# Reading the interface between a minibinder and a DUF2470 protein

The binder covers a patch of β-strands and adjoining loops on a DUF2470 domain-containing protein from Planctomycetales. This surface includes an exposed strand edge, aromatic and aliphatic side chains, several charged residues and the start of the target chain. Every structure and binding effect described here comes from computation, not experiment.

Target sequence: MDFHFKPLGKTCAATGRPLVPGSWCHCVVVERQGQQLRLDYAADAWQGPPDDAIGHWRVRVPLSKNPLAARVDPDALMRYFEQLSEEASPNQESQRYVSALLLLKLKRLRLDDVRTDDDGSVLLLEGLHGEGVFEVRNLDLPDADAAELQRQLKTQLAAEWS

Starting binder, 78 residues: MKKLEKVLEELRKNPEKEIDITEYIEEYKDDYEKREEFLYKMIELYRENRFKSPRNLIFDINGEDYELRLYPPKRRRQ

The binder's third helix lies across the target's Phe3, Phe5, Val29, Ile54 and Trp57. Its second strand runs alongside the target's edge strand, making backbone hydrogen bonds to Ile54 and His56. Each round changes the best design so far and is compared with it.

## 1. Lys74Gly

With Lys74Gly, the modelled interaction stays about as strong. The binder's Lys74 sits in a loop and hydrogen-bonds to the backbone of target Asp51, whereas glycine makes no lasting contact. That bond seems to contribute little, perhaps because water can readily replace it. The starting design stays.

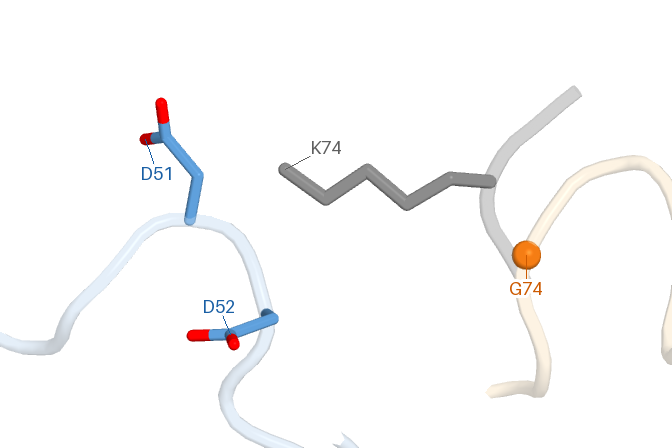
Lys74Gly near target Asp51 and Asp52, with the old side chain in gray, the new residue in orange and the target's residues in blue. Only one of the repeated predictions is pictured each time, with dashes for its possible hydrogen bonds; the description keeps to bonds found in a majority of the models.

## 2. Tyr40Thr

Tyr40Thr makes the binder less likely to bind, by the model. From the third helix, tyrosine lies against target Phe3, Phe5, Val29 and Trp57 and hydrogen-bonds to the backbone of Lys6. Threonine retains only Phe5 and Trp57. It is probably too short to reach the other partners, and Tyr40 stays.

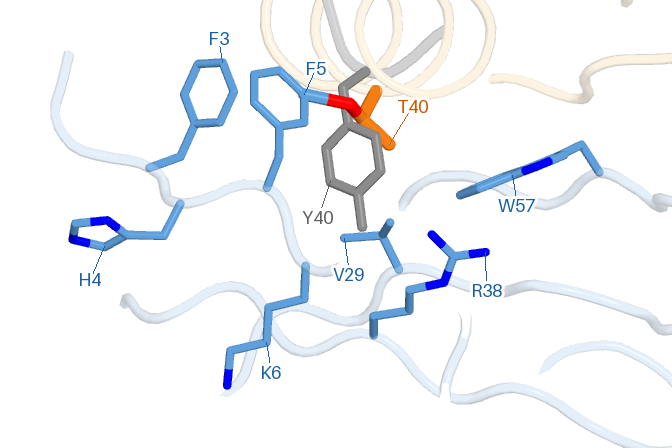
Tyr40Thr among target Phe3, Phe5, Lys6, Val29 and Trp57.

## 3. Lys74Ala

Lys74Ala leaves predicted binding essentially unchanged. Like glycine, alanine gives up the hydrogen bond to the backbone of target Asp51. Two similar results strengthen the inference that this bond is dispensable, though neither offers a reason to replace the lysine.

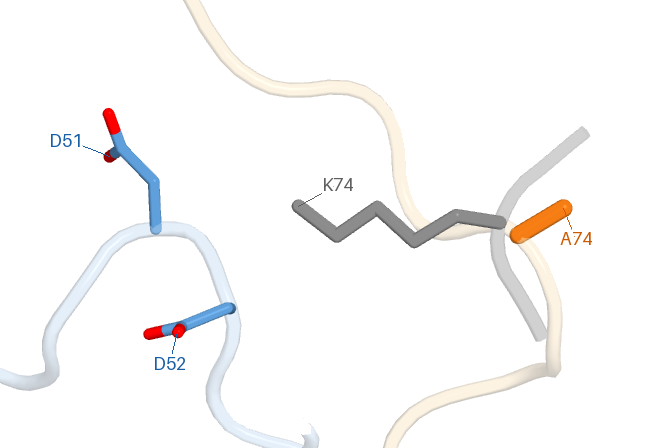
Lys74Ala beside target Asp51 and Asp52.

## 4. Glu44Asn, Asp65Tyr and Tyr71Leu

Together, Glu44Asn, Asp65Tyr and Tyr71Leu leave the binder about as likely to bind, by the model. On the helix, position 44 trades contact with target Phe3 for a hydrogen bond to target Gln36. On the strand, position 65 goes from brushing target Trp24 and Arg58 to a backbone hydrogen bond with Arg58. Leu71 loses target Gly55 but keeps Pro49, Ala53 and Ile54, including the backbone bond to Ile54. Gains and losses may cancel, and the set is not kept.

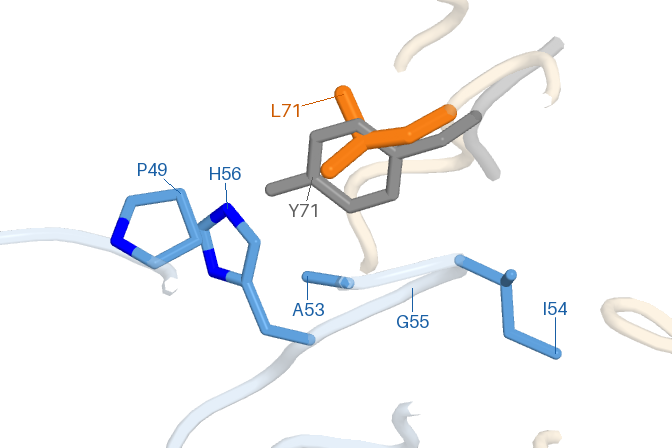
Tyr71Leu with target Pro49, Ala53, Ile54, Gly55 and His56.

## 5. Glu36Trp

The modelled interaction gets far weaker with Glu36Trp. The binder's Glu36, on the third helix, rests against target Phe5 and Trp57, hydrogen-bonds to Trp57 and forms a salt bridge with Arg38. The variant has no reliably predicted placement, so its contacts cannot be read. A bulky, uncharged indole cannot make that salt bridge and plausibly crowds the site. Glu36 stays.

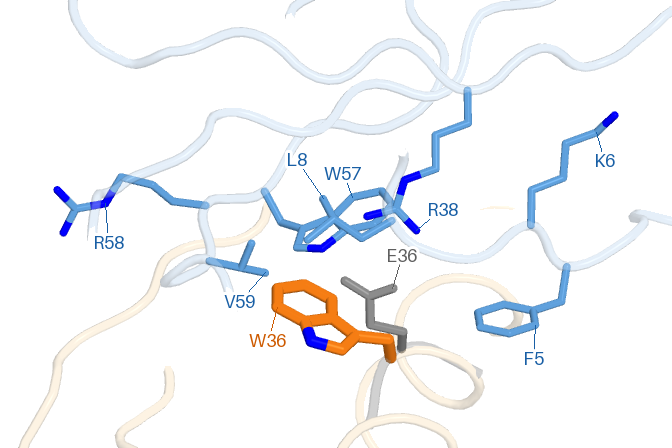
Glu36Trp, with the variant laid onto the earlier design's pose, near target Phe5, Arg38 and Trp57.

## 6. Leu70Arg

After Leu70Arg, the binder is much less likely to bind, by the model. Leu70, in the binder's second strand, only grazes target Ile54, and the arginine variant cannot be placed on the target with confidence. So slight a contact does not explain the loss. One possibility is that the leucine supports the binder's own fold, where a long, charged side chain fits poorly. The change is dropped.

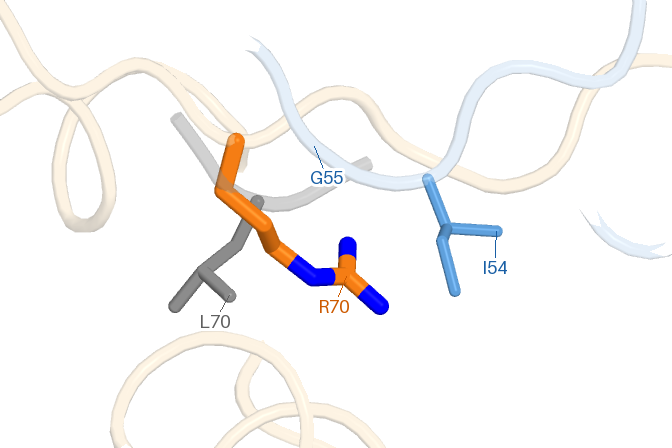
Leu70Arg beside target Ile54 and Gly55.

## 7. Tyr40Gln

With Tyr40Gln, the modelled interaction gets stronger. Glutamine gives up target Val29 but keeps Phe3, Phe5, Trp57 and the hydrogen bond to the Lys6 backbone, and now also rests against Lys6. Nearby, binder Glu37 and Lys41 gain contact with target Phe3 as Ile43 and Glu44 lose it, and Glu44 bonds to target Gln36.

Tyrosine and glutamine both reach the Lys6 backbone, while threonine does not. This suggests that length and a polar tip matter more than a ring, and the slimmer glutamine may let the target's first residues settle better. This becomes the best design so far.

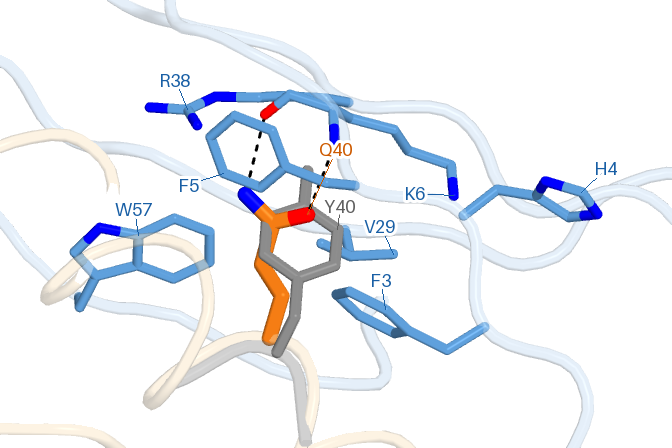
Tyr40Gln among target Phe3, Phe5, Lys6, Val29 and Trp57.

## 8. Glu44Tyr

Glu44Tyr makes the design more likely to bind, by the model. In the Gln40 design, Glu44 touches target Met1 and hydrogen-bonds to target Gln36. Tyrosine instead lies against Met1, Asp2 and Phe3 and bonds to the Met1 backbone. Its broad ring probably gives the start of the target chain a surface to rest on. The gain comes despite a lost salt bridge between binder Glu64 and target Arg60, and Tyr44 is carried forward.

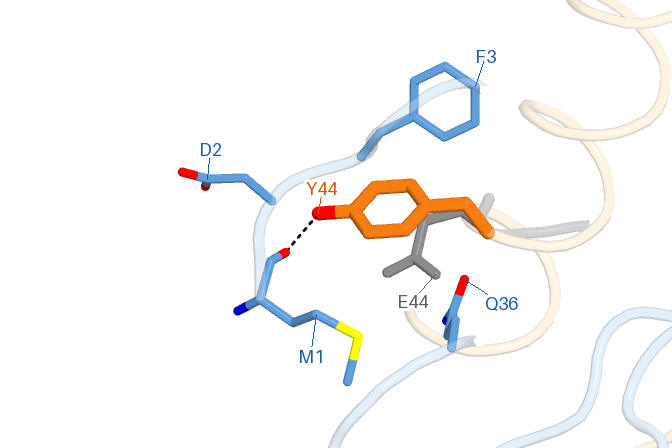
Glu44Tyr with target Met1, Asp2, Phe3 and Gln36.

## 9. Tyr71Val

Tyr71Val weakens the modelled interaction. In the best design so far, this strand tyrosine covers target Ala53, Ile54 and Gly55. Valine keeps the backbone hydrogen bond to Ile54 but touches only that residue. Although valine generally suits β-strands, it appears too small to cover this patch, so Tyr71 stays.

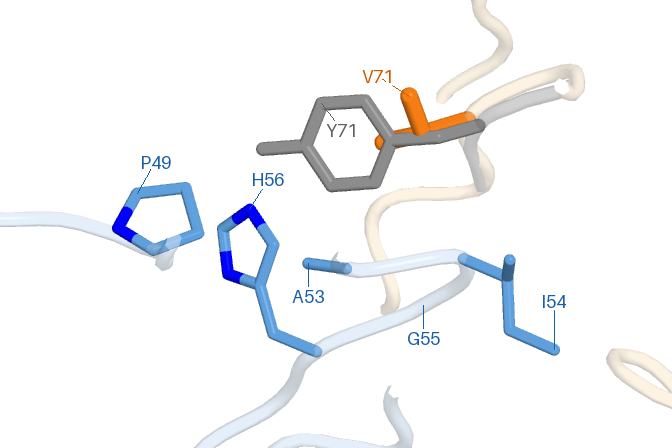
Tyr71Val with target Pro49, Ala53, Ile54, Gly55 and His56.

## 10. Arg77Glu

By the model, Arg77Glu makes binding neither more nor less likely. Neither side chain holds a contact with the target from this loop at the binder's end, which probably explains why reversing the charge matters so little. The change is not kept.

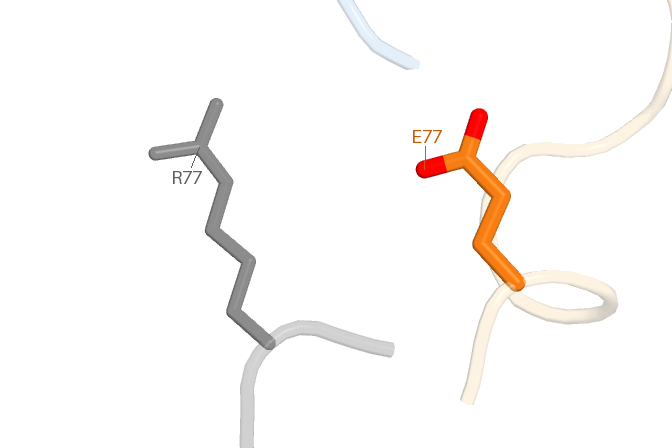
Arg77Glu, with the old binder laid onto the new pose and no target residue close enough to be drawn.

## 11. Glu67Arg

The modelled interaction holds steady with Glu67Arg. Although this position lies in the binder strand that pairs with the target, both glutamate and arginine only skim target His56, Trp57 and Arg58. The side chain seems to have little part in the interface, and Glu67 remains.

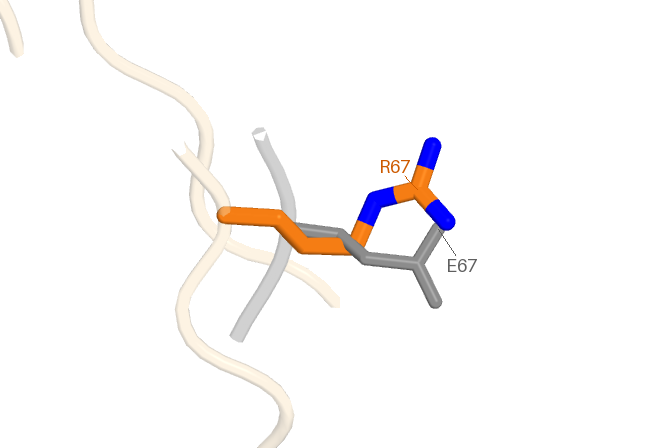
Arg67 replacing Glu67, with no target residue close enough to be drawn.

## 12. Arg69Asn

Arg69Asn has no clear effect on predicted binding. Both residues pair backbone to backbone with target His56, and asparagine adds another hydrogen bond to that histidine. An extra bond need not help, since polar groups must give up water to form it. The design keeps Arg69 in this round.

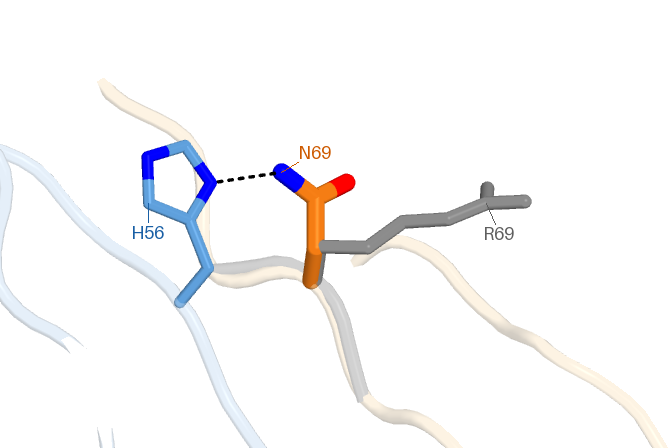
Arg69Asn beside target His56.

## 13. Asn62His

With Asn62His, the binder is about as likely to bind as before, by the model. Neither residue engages the target persistently from this loop. Binder Lys74 loses its contact with target Asp51 at no evident cost, consistent with rounds 1 and 3. The change is set aside.

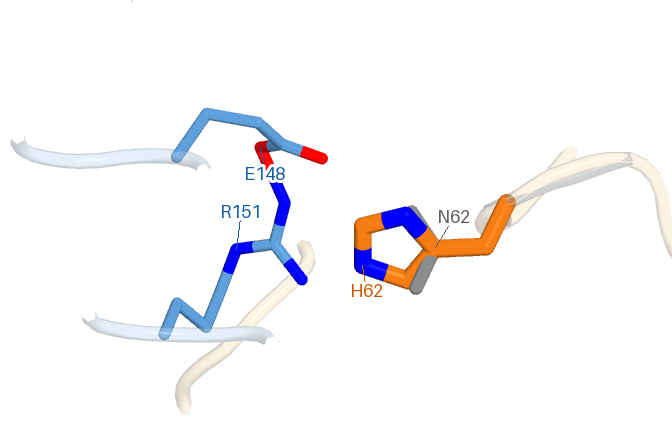
Asn62His, with the old binder laid onto the new pose, near target Glu148 and Arg151.

## 14. Tyr32Phe, Glu36Met and Ile43Leu

Combining Tyr32Phe, Glu36Met and Ile43Leu, all on the third helix, makes the modelled interaction far weaker. Phe32 keeps target Val59 and Pro62 and adds Leu8. Met36 touches target Phe5, Leu8, Arg38 and Val59, but loses the Arg38 salt bridge and the hydrogen bond to Trp57. Leu43 also loses target Trp57, and binder Gln40 no longer bonds to the target's Lys6 backbone. Disruption around Trp57 is a plausible cause, but this round cannot apportion blame. The set is dropped.

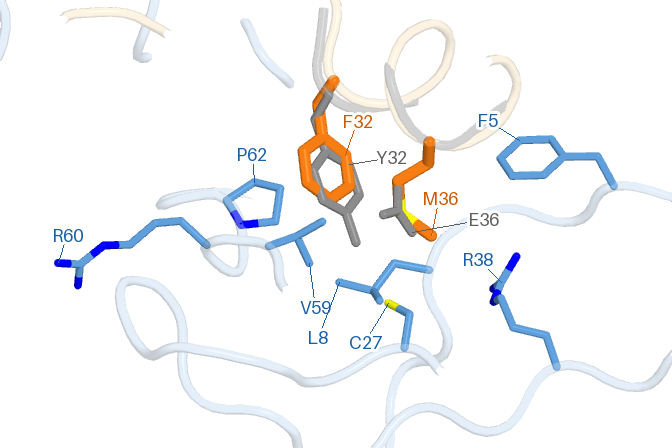
Glu36Met and Tyr32Phe, with the old binder laid onto the new pose, near target Phe5, Leu8, Arg38, Val59 and Pro62.

## 15. Ile43Tyr, Asp65Glu and Arg77Ala

A design carrying Ile43Tyr, Asp65Glu and Arg77Ala is much less likely to bind, by the model. Tyr43 keeps target Val29, Ile54 and Trp57, loses Gly55 and gains a hydrogen bond to target Gln36. Position 65 retains its backbone bond to target Arg58, and position 77 still has no stable contact. Suspicion falls on the large ring at 43, although that change is not isolated here. None of these is kept.

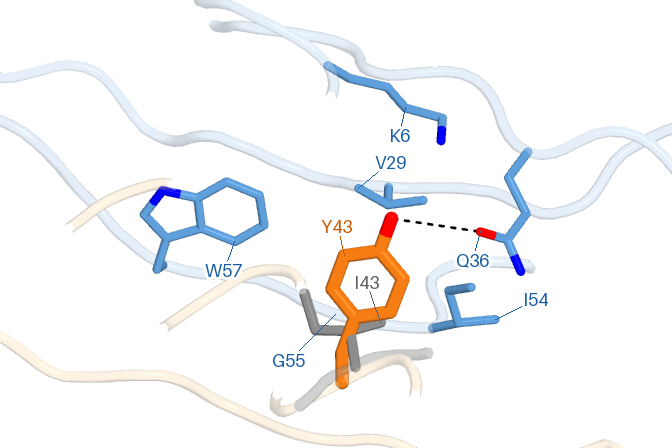
Ile43Tyr among target Val29, Gln36, Ile54, Gly55 and Trp57.

## 16. Ile43Leu

On its own, Ile43Leu greatly weakens the modelled interaction. The binder's isoleucine fits against target Val29, Ile54, Gly55 and Trp57, and leucine loses Ile54. These side chains are isomers that branch at different carbons, so the site seems to select for shape as well as hydrophobicity. This change could be enough to explain round 14, which leaves the effect of Glu36Met unresolved. Ile43 stays.

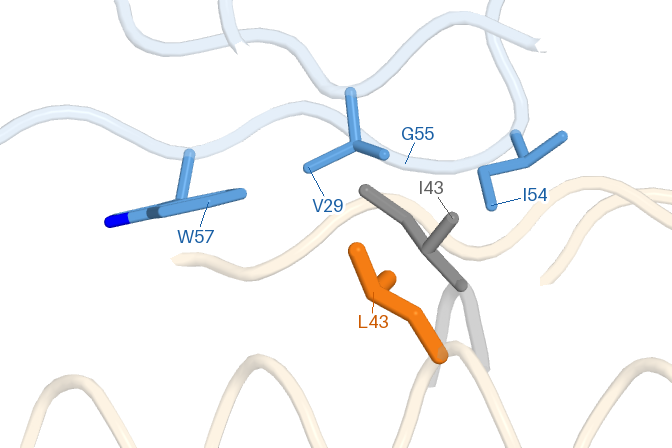
Ile43Leu among target Val29, Ile54, Gly55 and Trp57.

## 17. Tyr71Ile

Tyr71Ile leaves the modelled interaction much as it was. Isoleucine loses target Gly55 but keeps Ala53, Ile54 and the backbone bond to Ile54. Tyrosine, isoleucine and the leucine of round 4 all reach Ala53, whereas valine does not, suggesting that reach matters more than aromaticity. With no gain, Tyr71 remains.

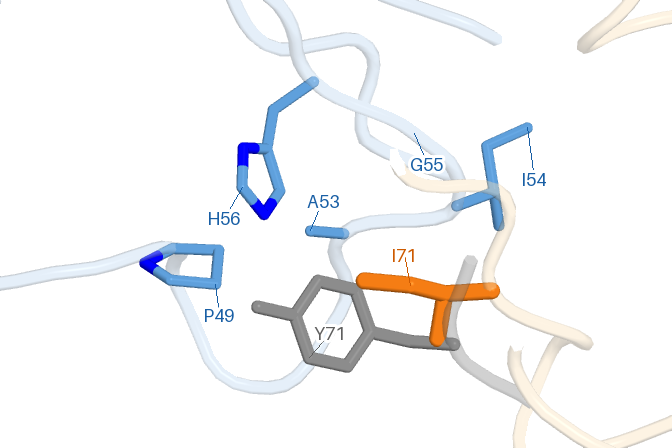
Tyr71Ile with target Pro49, Ala53, Ile54, Gly55 and His56.

## 18. Tyr32Phe, Arg69Asn and Arg76Leu

With Tyr32Phe, Arg69Asn and Arg76Leu together, the binder is more likely to bind, by the model. Phe32 adds target Leu8 to Val59 and Pro62, a nonpolar patch that should suit a ring without a hydroxyl. Asn69 again adds a hydrogen bond to target His56, while position 76 has no lasting contact before or after. Elsewhere, binder Glu64 and Arg75 form salt bridges with target Arg60 and Glu31 respectively, and binder Arg77 bonds to the target's Ala53 backbone. Arg69Asn alone made little difference and the others are not isolated, so credit belongs to the set, which is kept.

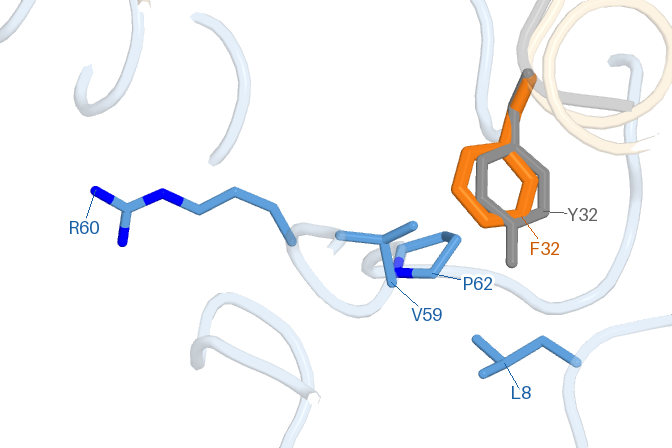
Tyr32Phe, with the old binder laid onto the new pose, near target Leu8, Val59, Arg60 and Pro62.

## What this target wants from a binder

The best design overall carries Tyr32Phe, Tyr40Gln, Glu44Tyr, Arg69Asn and Arg76Leu. Its interface is predicted with confidence, and it is far more likely to bind than the starting design, by the model.

Final sequence: MKKLEKVLEELRKNPEKEIDITEYIEEYKDDFEKREEFLQKMIYLYRENRFKSPRNLIFDINGEDYELNLYPPKRLRQ

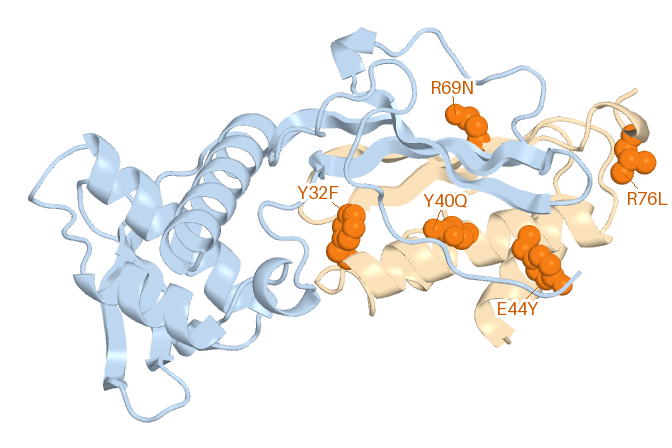
The whole final complex, with the target in pale blue, the binder in pale orange and side chains that differ from the start as orange spheres.

The predictions favor a helix fitted closely around target Trp57. On the binder, that means glutamate at 36, pairing with target Arg38 and Trp57, and isoleucine at 43, against target Val29 and Ile54. Position 40 does best with glutamine, a slim, polar side chain that reaches the target's Lys6 backbone, and position 44 with tyrosine against the target's first residues. Phenylalanine at 32 fits the nonpolar patch around target Val59, though its individual benefit is unproven.

Along the binder's strand, the favored designs keep backbone pairing with target Ile54 and His56, leucine at 70, and a side chain at 71 large enough to reach target Ala53. Positions 62, 67, 69, 74 and 77 tolerate the single changes tried. The predictions argue against tryptophan at 36, threonine at 40, arginine at 70 and valine at 71, and against replacing Ile43, even with leucine.